# A minibinder for a Nocardioides calcium-binding protein

A lone tyrosine sits among the histidines and aspartates of the strands that form this site on the target, a calcium-binding protein from Nocardioides. The design facing it is a 93-residue minibinder. Every structure and binding verdict here is predicted from a modeled interface, not measured.

Target: MLGLVVATLVVTAGPAAARVVEGTAGNDHLDGKDSADVLRAKAGDDLLHAFPGHDRLYGGSGRDALYGGPGDDVLRGGGGRDHLSANEGNDVLHAGGNDFIDAGRNRDHVIVRRAKPGMEIHCAEGRDRLTFHGSHRGVKVIGCEKVRTVR

Starting binder: QKVRRRRGYLEVEIDGVKLDIFVGSLSNYYKRQRERLLNGKPLFVAVFAKAGPPLVRIENGKVEIIDKPKEISEELVRKAAKVLIRVLEEVEQ

Structure prediction before any mutation:
């Protein structure tokens, strides 16, 4: 009884959980803070700007622009044609369709599923990895050091 | 045009439309973007309005619209790119 109550309270007293910012079905502008953030834009054509921190950005459906900023970020465009810009840090970018990707600086990993013609990937500066799952006909790839296709 | 510099983006009003012009996420990144502009290296710019972001490449003095929603005119996007170019050229004056 006492041990259970104390354990329950102590479990919730650790470092603050990542800040979660959620959008609407409309077009939103979501800003993070200089902490670790989770930005979920949902539907609509959205802009996500996470600022410094180790952030997770989810565009959802629609045409989204995701800016990771400094820190090791995870960017997921979702459906629609998205613009993913990770900037500085060792970032992981999940892209698909005909997204536009700018991995930015440092060592990034771009992971592509269901690529379509019109996709354009700039690995920019750093030693970046690019992994394609399946066909990537008509995809423009610029400046990626390690390119791998699986399946 | 009234231009405000924000952390990593510009706020501007062009032809009565309020826009956010994104070229970087860090304060002081305008110096690096200026260097890229002046050295003919590509800039990738997102212009956000309520109708979704157009994507623009600026390279060697050329502005190429990579993607644009139908609700935003090509003319407005090009004016926004010109504002960014002017700001970057003036950043160390």
């Amino acid at each position: 009884m006492l041990g259970l109550v104390v354990a329950t309270l102590v479990v919730t007293a650790g470092p603050a959980a990542a800040r979660v910012v959620e959008g609407t079905a409309g077009n939103d502008h979501l800003d993070g803070k200089d902490s670790a953030d989770v930005l979920r834009a949902k539907a609509g054509d959205d802009l996500l700007h996470a600022f410094p921190g180790h952030d997770r950005l989810y565009g959802g459906s629609g045409r989204d622009a995701l800016y990771g900023g400094p820190g090791d970020d995870v960017l997921r465009g979702g459906g629609g044609r998205d613009h993913l810009s990770a900037n500085e840090g060792n970032d992981v970018l999940h892209a698909g369709g005909n997204d536009f990707i700018d991995a930015g600086r440092n060592r990034d990993h771009v992971i592509v599923r269901r690529a379509k013609p019109g996709m354009e990937i700039h690995c920019a500066e750093g030693r970046d990895r690019l992994t394609f799952h399946g066909s990537h006909r008509g995809v423009k790839v610029i400046g990626c050091e390690k390119v791998r296709t699986v399946r | 045009q009234k231009v405000r510099r924000r952390r990593g983006y510009l706020e501007v009003e062009i032809d009565g439309v309020k826009l956010d012009i994104f070229v970087g996420s860090l304060s002081n990144y305008y110096k690096r973007q200026r260097e890229r502009l002046l050295n003919g290296k590509p800039l990738f710019v997102a212009v956000f309005a309520k109708a979704g972001p157009p994507l623009v490449r600026i390279e060697n003095g050329k502005v190429e619209i990579i993607d644009k929603p139908k609700e935003i005119s090509e003319e407005l996007v090009r004016k926004a790119a010109k504002v960014l170019i002017r700001v970057l050229e003036e950043v160390e004056q």

Each candidate is made from, and compared with, the parent sequence, meaning the best design so far.

## The helix and the central strands

The first candidate combines R32E and A51F. Binder Arg32, on helix 1, pairs with target Glu125 but lies near target Arg105, while binder Ala51 grazes target Asn27 and Asp45. The predicted binding call is essentially no change, and the parent sequence stays. Glu32 pairs with target Arg105 but approaches Glu88, apparently trading one mix of attraction and repulsion for another. Phe51 still only grazes the target.

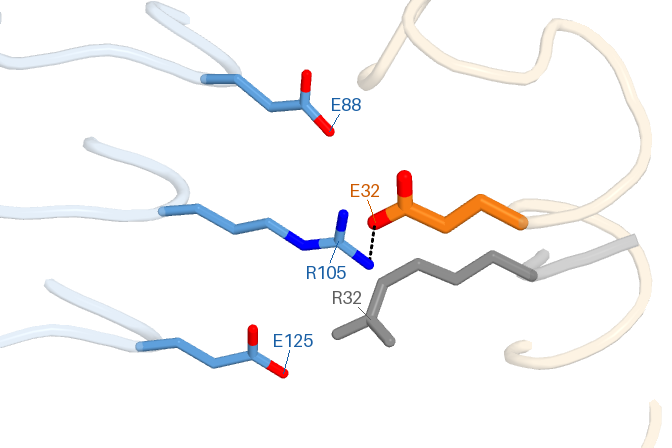
R32E near target Glu88, Arg105 and Glu125, with the old side chain gray, the new one orange and target residues blue. Dashes in these pictures mark polar contacts in a single prediction; the description keeps to bonds found in a majority of the models.

F44H and P53L alter strands 4 and 5, where Phe44 rests against target Phe100 and His122, and Pro53 against target Ala65. By the model's reckoning, this variant binds far more strongly, and both substitutions are kept. His44 retains target Phe100, while Leu53 spans target Leu47, Asp64 and Ala65. Leucine may cover this small nonpolar patch better, though neither substitution is tested alone.

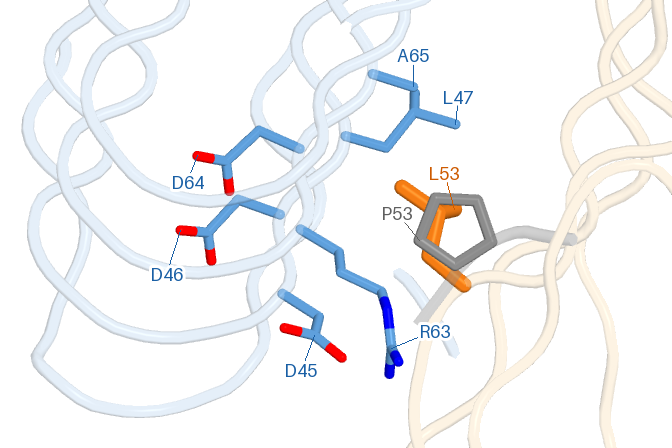
P53L beside target Leu47, Asp64 and Ala65.

## The loop after strand 3 and nearby strands

S25L comes with A49F. Loop residue Ser25 hydrogen-bonds to target His49 and, through the backbone, Asn87; binder Ala49 has no lasting target contact. The computed effect on binding is detrimental, and both are dropped. Leu25 lies against target His49, Phe51, Gly69 and Pro70 without either hydrogen bond, and Phe49 finds no partner. The lost bonds may outweigh the added packing.

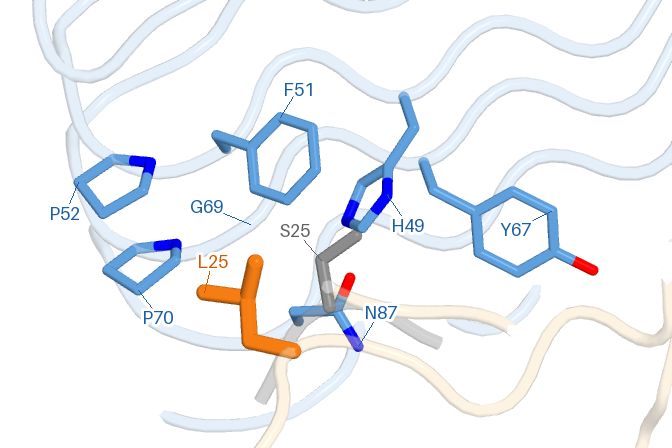
S25L among target His49, Phe51, Pro70 and Asn87.

L19S changes a strand 3 leucine that has no regular partner on the target. Its predicted effect on binding is negative, so leucine stays. Ser19 has no partner either, yet backbone hydrogen bonds to target Asn87 and Tyr67 disappear elsewhere. Leucine may support the fold that positions those contacts.

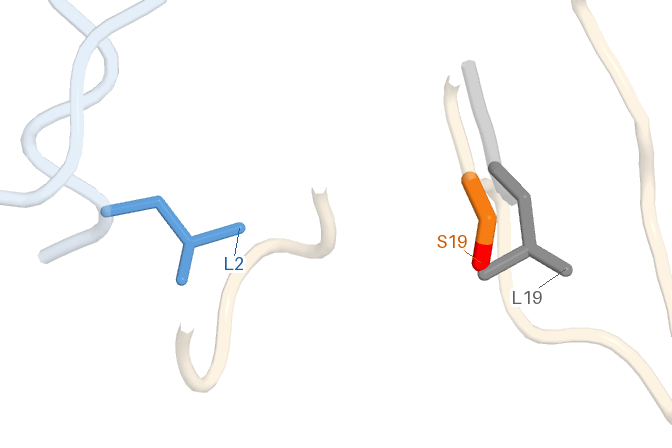
L19S, shown with target Leu2.

## The patch around target Leu47 and Tyr67

L53F enlarges the side chain covering target Leu47, Asp64 and Ala65. When it is applied, binding is expected to weaken sharply, and it is set aside. Phe53 leaves target Leu47 and adds the charged Asp45, Asp46 and Arg63, while binder Ala46 loses its backbone bond to target Tyr67. The ring is probably too bulky for the patch.

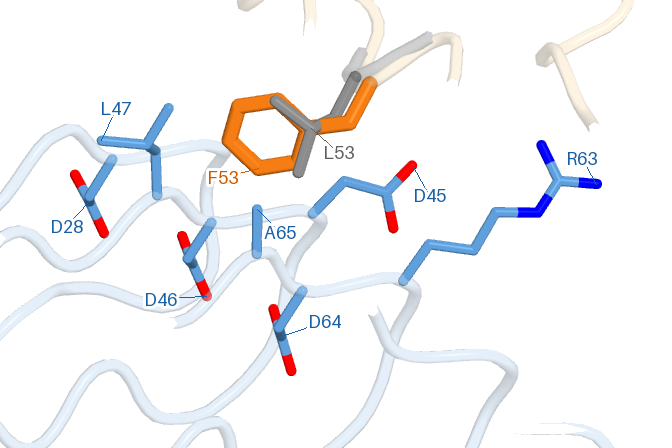
L53F near target Asp45, Asp46, Leu47, Arg63 and Ala65.

F48I replaces a strand 4 ring lying across target Asn27, Asp28, His29 and Leu47. For this variant, predicted binding deteriorates greatly, so the parent sequence stands. Ile48 reaches only target Leu47, and the same backbone bond is lost. A shorter, beta-branched side chain seems to lack the necessary reach.

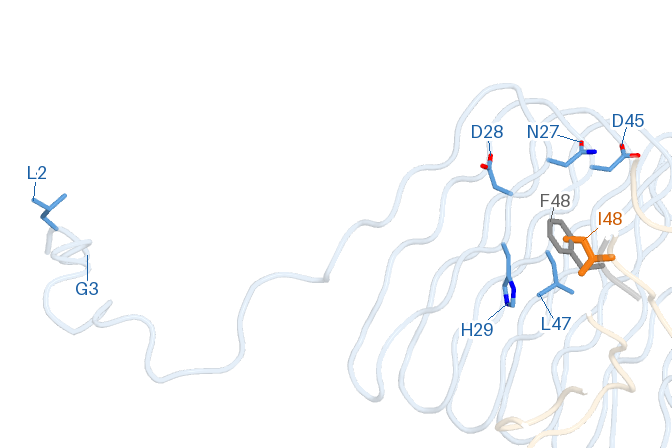
F48I facing target Asn27, Asp28, His29 and Leu47.

A46S adds a hydroxyl to the strand 4 alanine that touches target Tyr67 and forms that backbone bond. The computed binding call is a gain, and Ser46 is carried forward. It keeps both interactions and adds hydrogen bonds to target Tyr67 and His83, although binder Ser25 loses its bond to target Asn87. Serine likely satisfies these polar rings without crowding them.

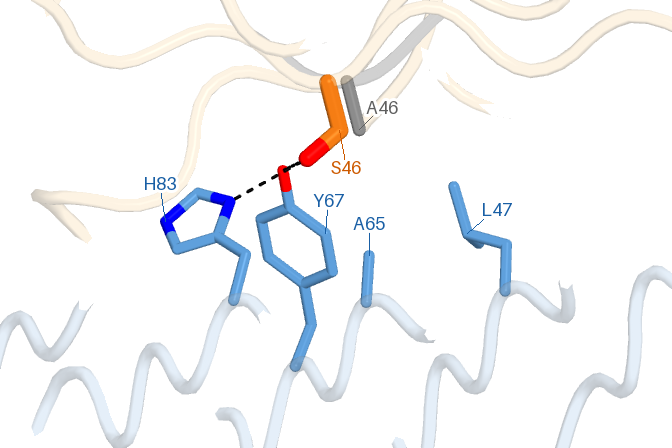
A46S beside target Tyr67 and His83.

## The loops and the sheet together

The next candidate carries G24Y, F48Y, L53I and L55M. Gly24 skims target Asn87, Phe48 and Leu53 flank target Leu47, and Leu55 meets target His83 and Phe100. The model rates it a weaker binder than the parent sequence, and nothing is kept. Tyr24 reaches target Tyr67, Tyr48 bonds to the backbone of target Asn27, and Ile53 shifts toward target Asp45 and Asp46. Met55 loses target Phe100, a plausible cost that cannot be separated from the other changes.

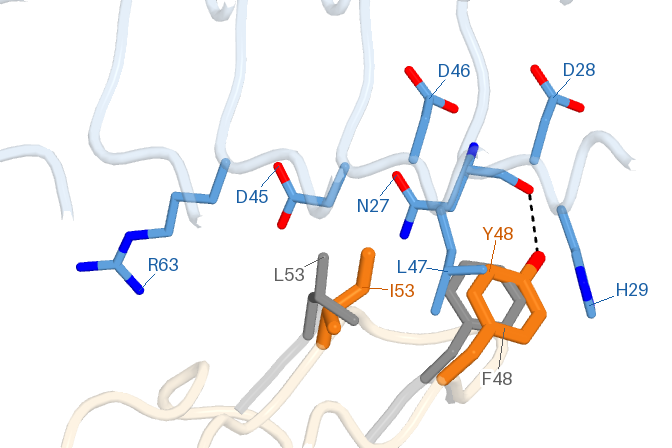
F48Y and L53I near target Asn27, His29, Asp45 and Leu47.

G8L puts a side chain on a loop glycine that just brushes target His49. The modeled effect on binding is detrimental, so glycine remains. Leu8 contacts target His49 and Phe51, and binder Ser25 regains target Asn87, but binder Ser46 loses its backbone bond to target Tyr67. The loop may need glycine's flexibility.

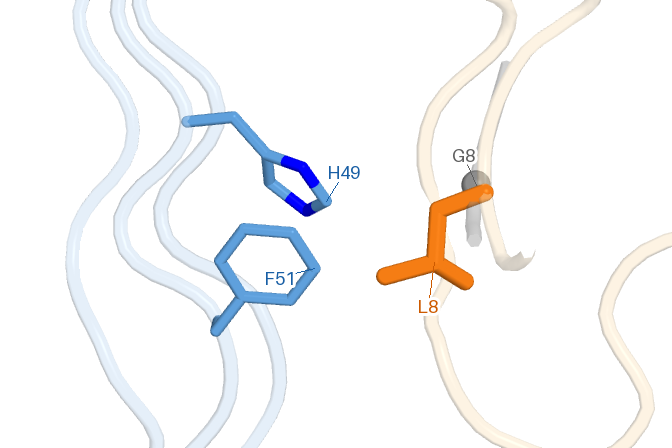
G8L beside target His49 and Phe51.

S25A, G40A, F48I and L53I arrive together. Loop residues Ser25 and Gly40 have no persistent contacts in this parent sequence, while Phe48 and Leu53 share target Leu47. The predicted effect on binding is strongly negative, and all are discarded. No reliable bound arrangement emerges, so contacts cannot explain the result, although F48I has already fared badly alone.

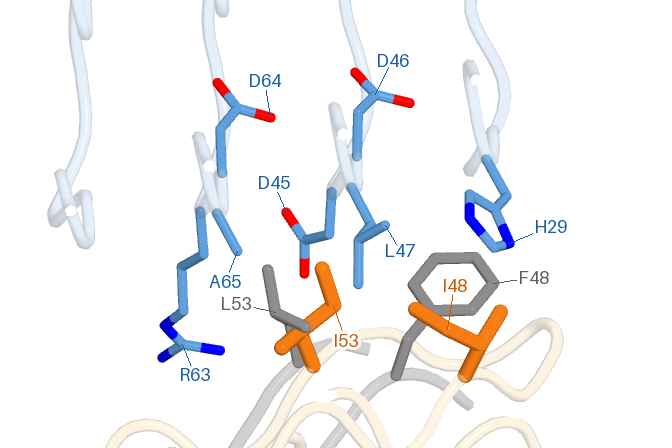
L53I and F48I, shown with target His29, Leu47, Asp64 and Ala65.

Another candidate joins N28Y, F48M, P54S and D67Y. Binder Asn28 and Pro54 lack regular partners, Phe48 stretches from target Asn27 to Leu47, and Asp67 on strand 6 touches target Arg63 and Arg81, forming a salt bridge with the former. With these applied, binding is predicted to strengthen, and all four enter the parent sequence. Tyr28 meets target Pro52 and Pro70, whose rings suit aromatic packing, and binder Tyr29 gains target Pro70 and Glu88. Met48 keeps target Asn27, Asp28 and Leu47, Ser54 stays unengaged, and binder Tyr67 lies against both arginines. This candidate alone cannot apportion the credit.

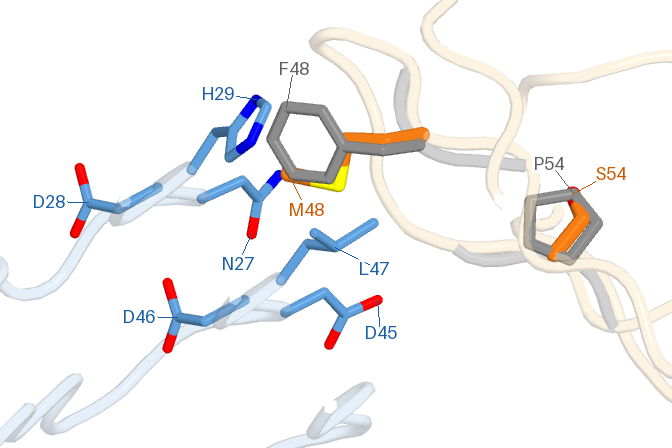
F48M and P54S, shown with target Asn27, Asp28 and Leu47.

## The target's arginine pair

Y67D returns the binder tyrosine lying against target Arg63 and Arg81 to aspartate. In the prediction, binding deteriorates, so tyrosine stays. The salt bridge to target Arg63 returns, but distant contacts rearrange, with binder Phe22 losing its backbone bond to target Tyr67. A ring against the flat, charged arginine groups seems worth more here than an opposite charge.

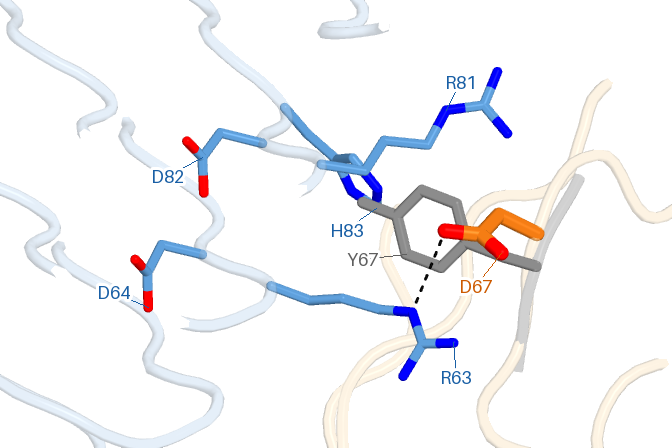
Binder Y67D beside target Arg63 and Arg81.

Y67F removes only the hydroxyl from that same binder ring. The modeled binding call is about even, and the parent sequence is retained. Phe67 touches both target arginines, suggesting that the ring matters and its hydroxyl adds little.

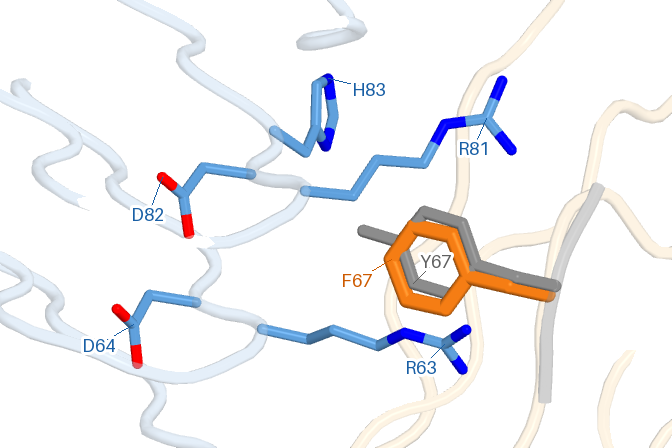
Binder Y67F beside target Arg63 and Arg81.

## The strands facing target Phe100 and Ala65

H44Y replaces a histidine that now contacts target Phe100 and His122 and hydrogen-bonds to Asp102. By the model's reckoning, the variant is a weaker binder, and histidine is kept. Tyr44 settles against target His83 and Phe100, giving up Asp102 and His122. The smaller polar ring probably fits better beside the aspartate.

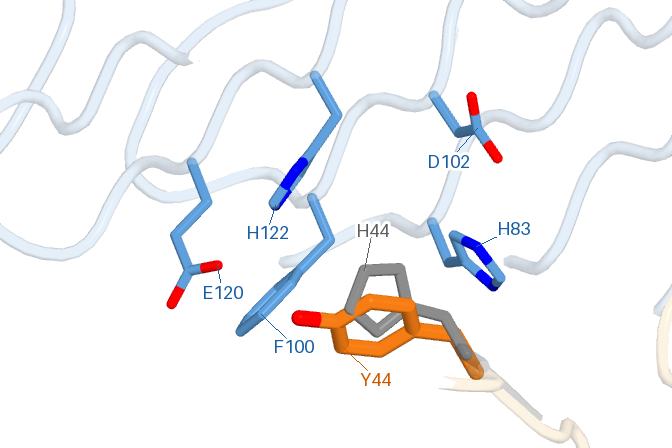
H44Y among target His83, Phe100, Asp102 and His122.

L53F is tried in the current parent sequence, where Leu53 touches target Asp64 and Ala65 and makes a backbone bond to Asp45. The expected effect on binding is detrimental, and leucine remains. Phe53 adds target Arg63 and His83 but loses that bond, while binder Met48 loses target Asp28. Excess bulk would explain both phenylalanine results.

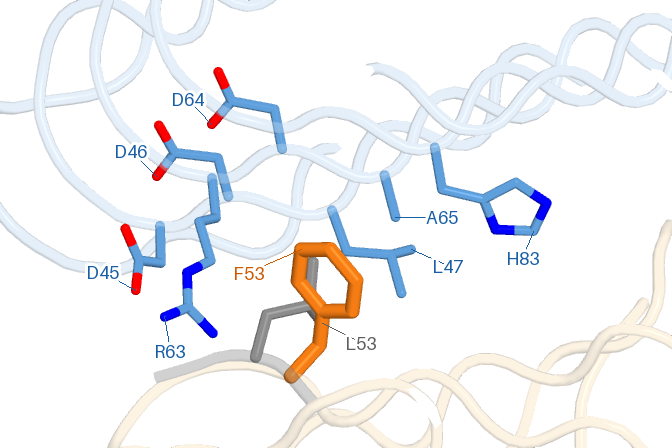
L53F near target Asp45, Arg63, Asp64, Ala65 and His83.

## From target Arg105 to His29

L26D makes an acid of a loop leucine with no settled target contact. Its computed effect on binding is positive, and it is adopted. Asp26 forms a salt bridge with target Arg105 and touches Gly104 and Ala124, while binder Ser25 and Ser27 gain hydrogen bonds to target Asn87 and Glu88, respectively. The charge pair likely anchors the loop, despite the nearby negative charge of target Glu125.

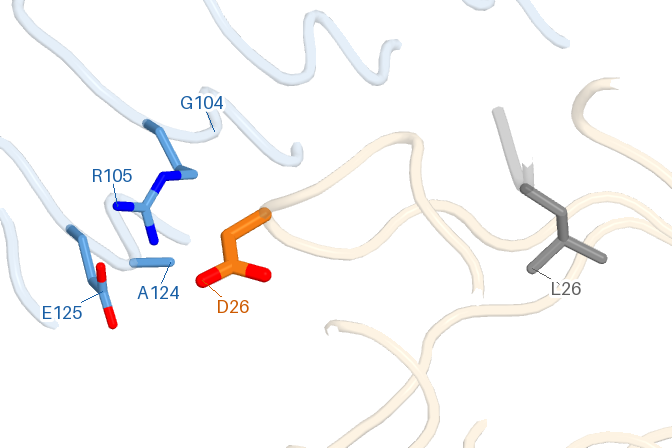
L26D near target Gly104, Arg105, Ala124 and Glu125, with the old binder superimposed on the new pose.

Y9I, F22Y, D26A and L55G span the interface. Tyr9 and Phe22 share target His29 and His49, with Phe22 also on target Leu47 and Tyr67; Asp26 holds target Arg105, and Leu55 covers target His83 and Phe100. When these are applied, binding is expected to weaken greatly, and none is kept. The binder shifts, Ile9 and Tyr22 both leave target His29, and Ala26 and Gly55 disengage. Several anchors vanish together, so no single substitution takes the blame.

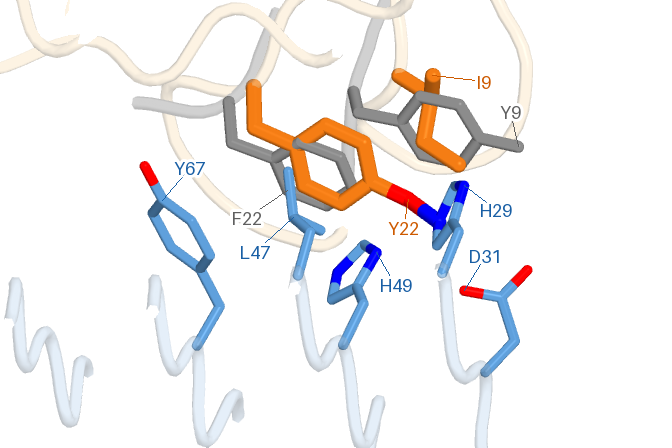
F22Y and Y9I near target His29, Leu47, His49 and Tyr67.

## The whole interface

The best design is the L26D candidate, which also carries N28Y, F44H, A46S, F48M, P53L, P54S and D67Y. It is predicted to bind far better than the start, with a confidently modeled interface.

Final binder: QKVRRRRGYLEVEIDGVKLDIFVGSDSYYYKRQRERLLNGKPLHVSVMAKAGLSLVRIENGKVEIIYKPKEISEELVRKAAKVLIRVLEEVEQ

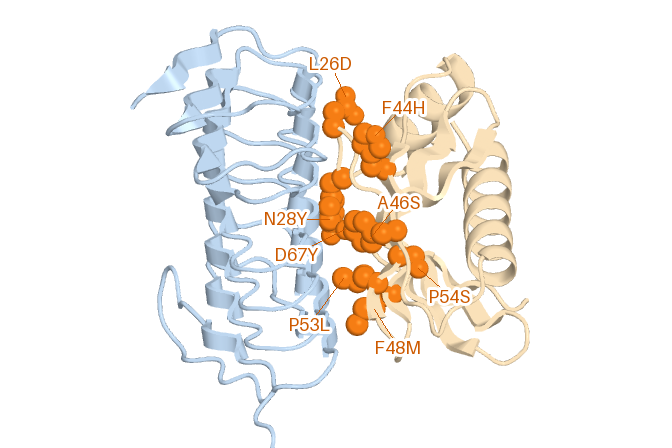
The final complex, with the target pale blue, the binder pale orange and side chains that differ from the start as orange spheres.

At the center of the binder's sheet, the predictions favor a small hydroxyl side chain at 46 for target Tyr67 and His83, histidine at 44 for target Phe100 and Asp102, a long nonpolar side chain such as methionine or phenylalanine at 48, and leucine at 53. At the edges, they favor aspartate at 26 for target Arg105 and an aromatic ring at 67 for target Arg63 and Arg81. Binder Tyr9, Phe22, Tyr28 and Leu55 supply further packing, although none is tested alone.

They disfavor isoleucine at binder position 48, phenylalanine at 53, tyrosine at 44, leucine in place of Gly8 and serine in place of Leu19. Above all, they argue against bulk that buys new packing at the expense of existing hydrogen bonds.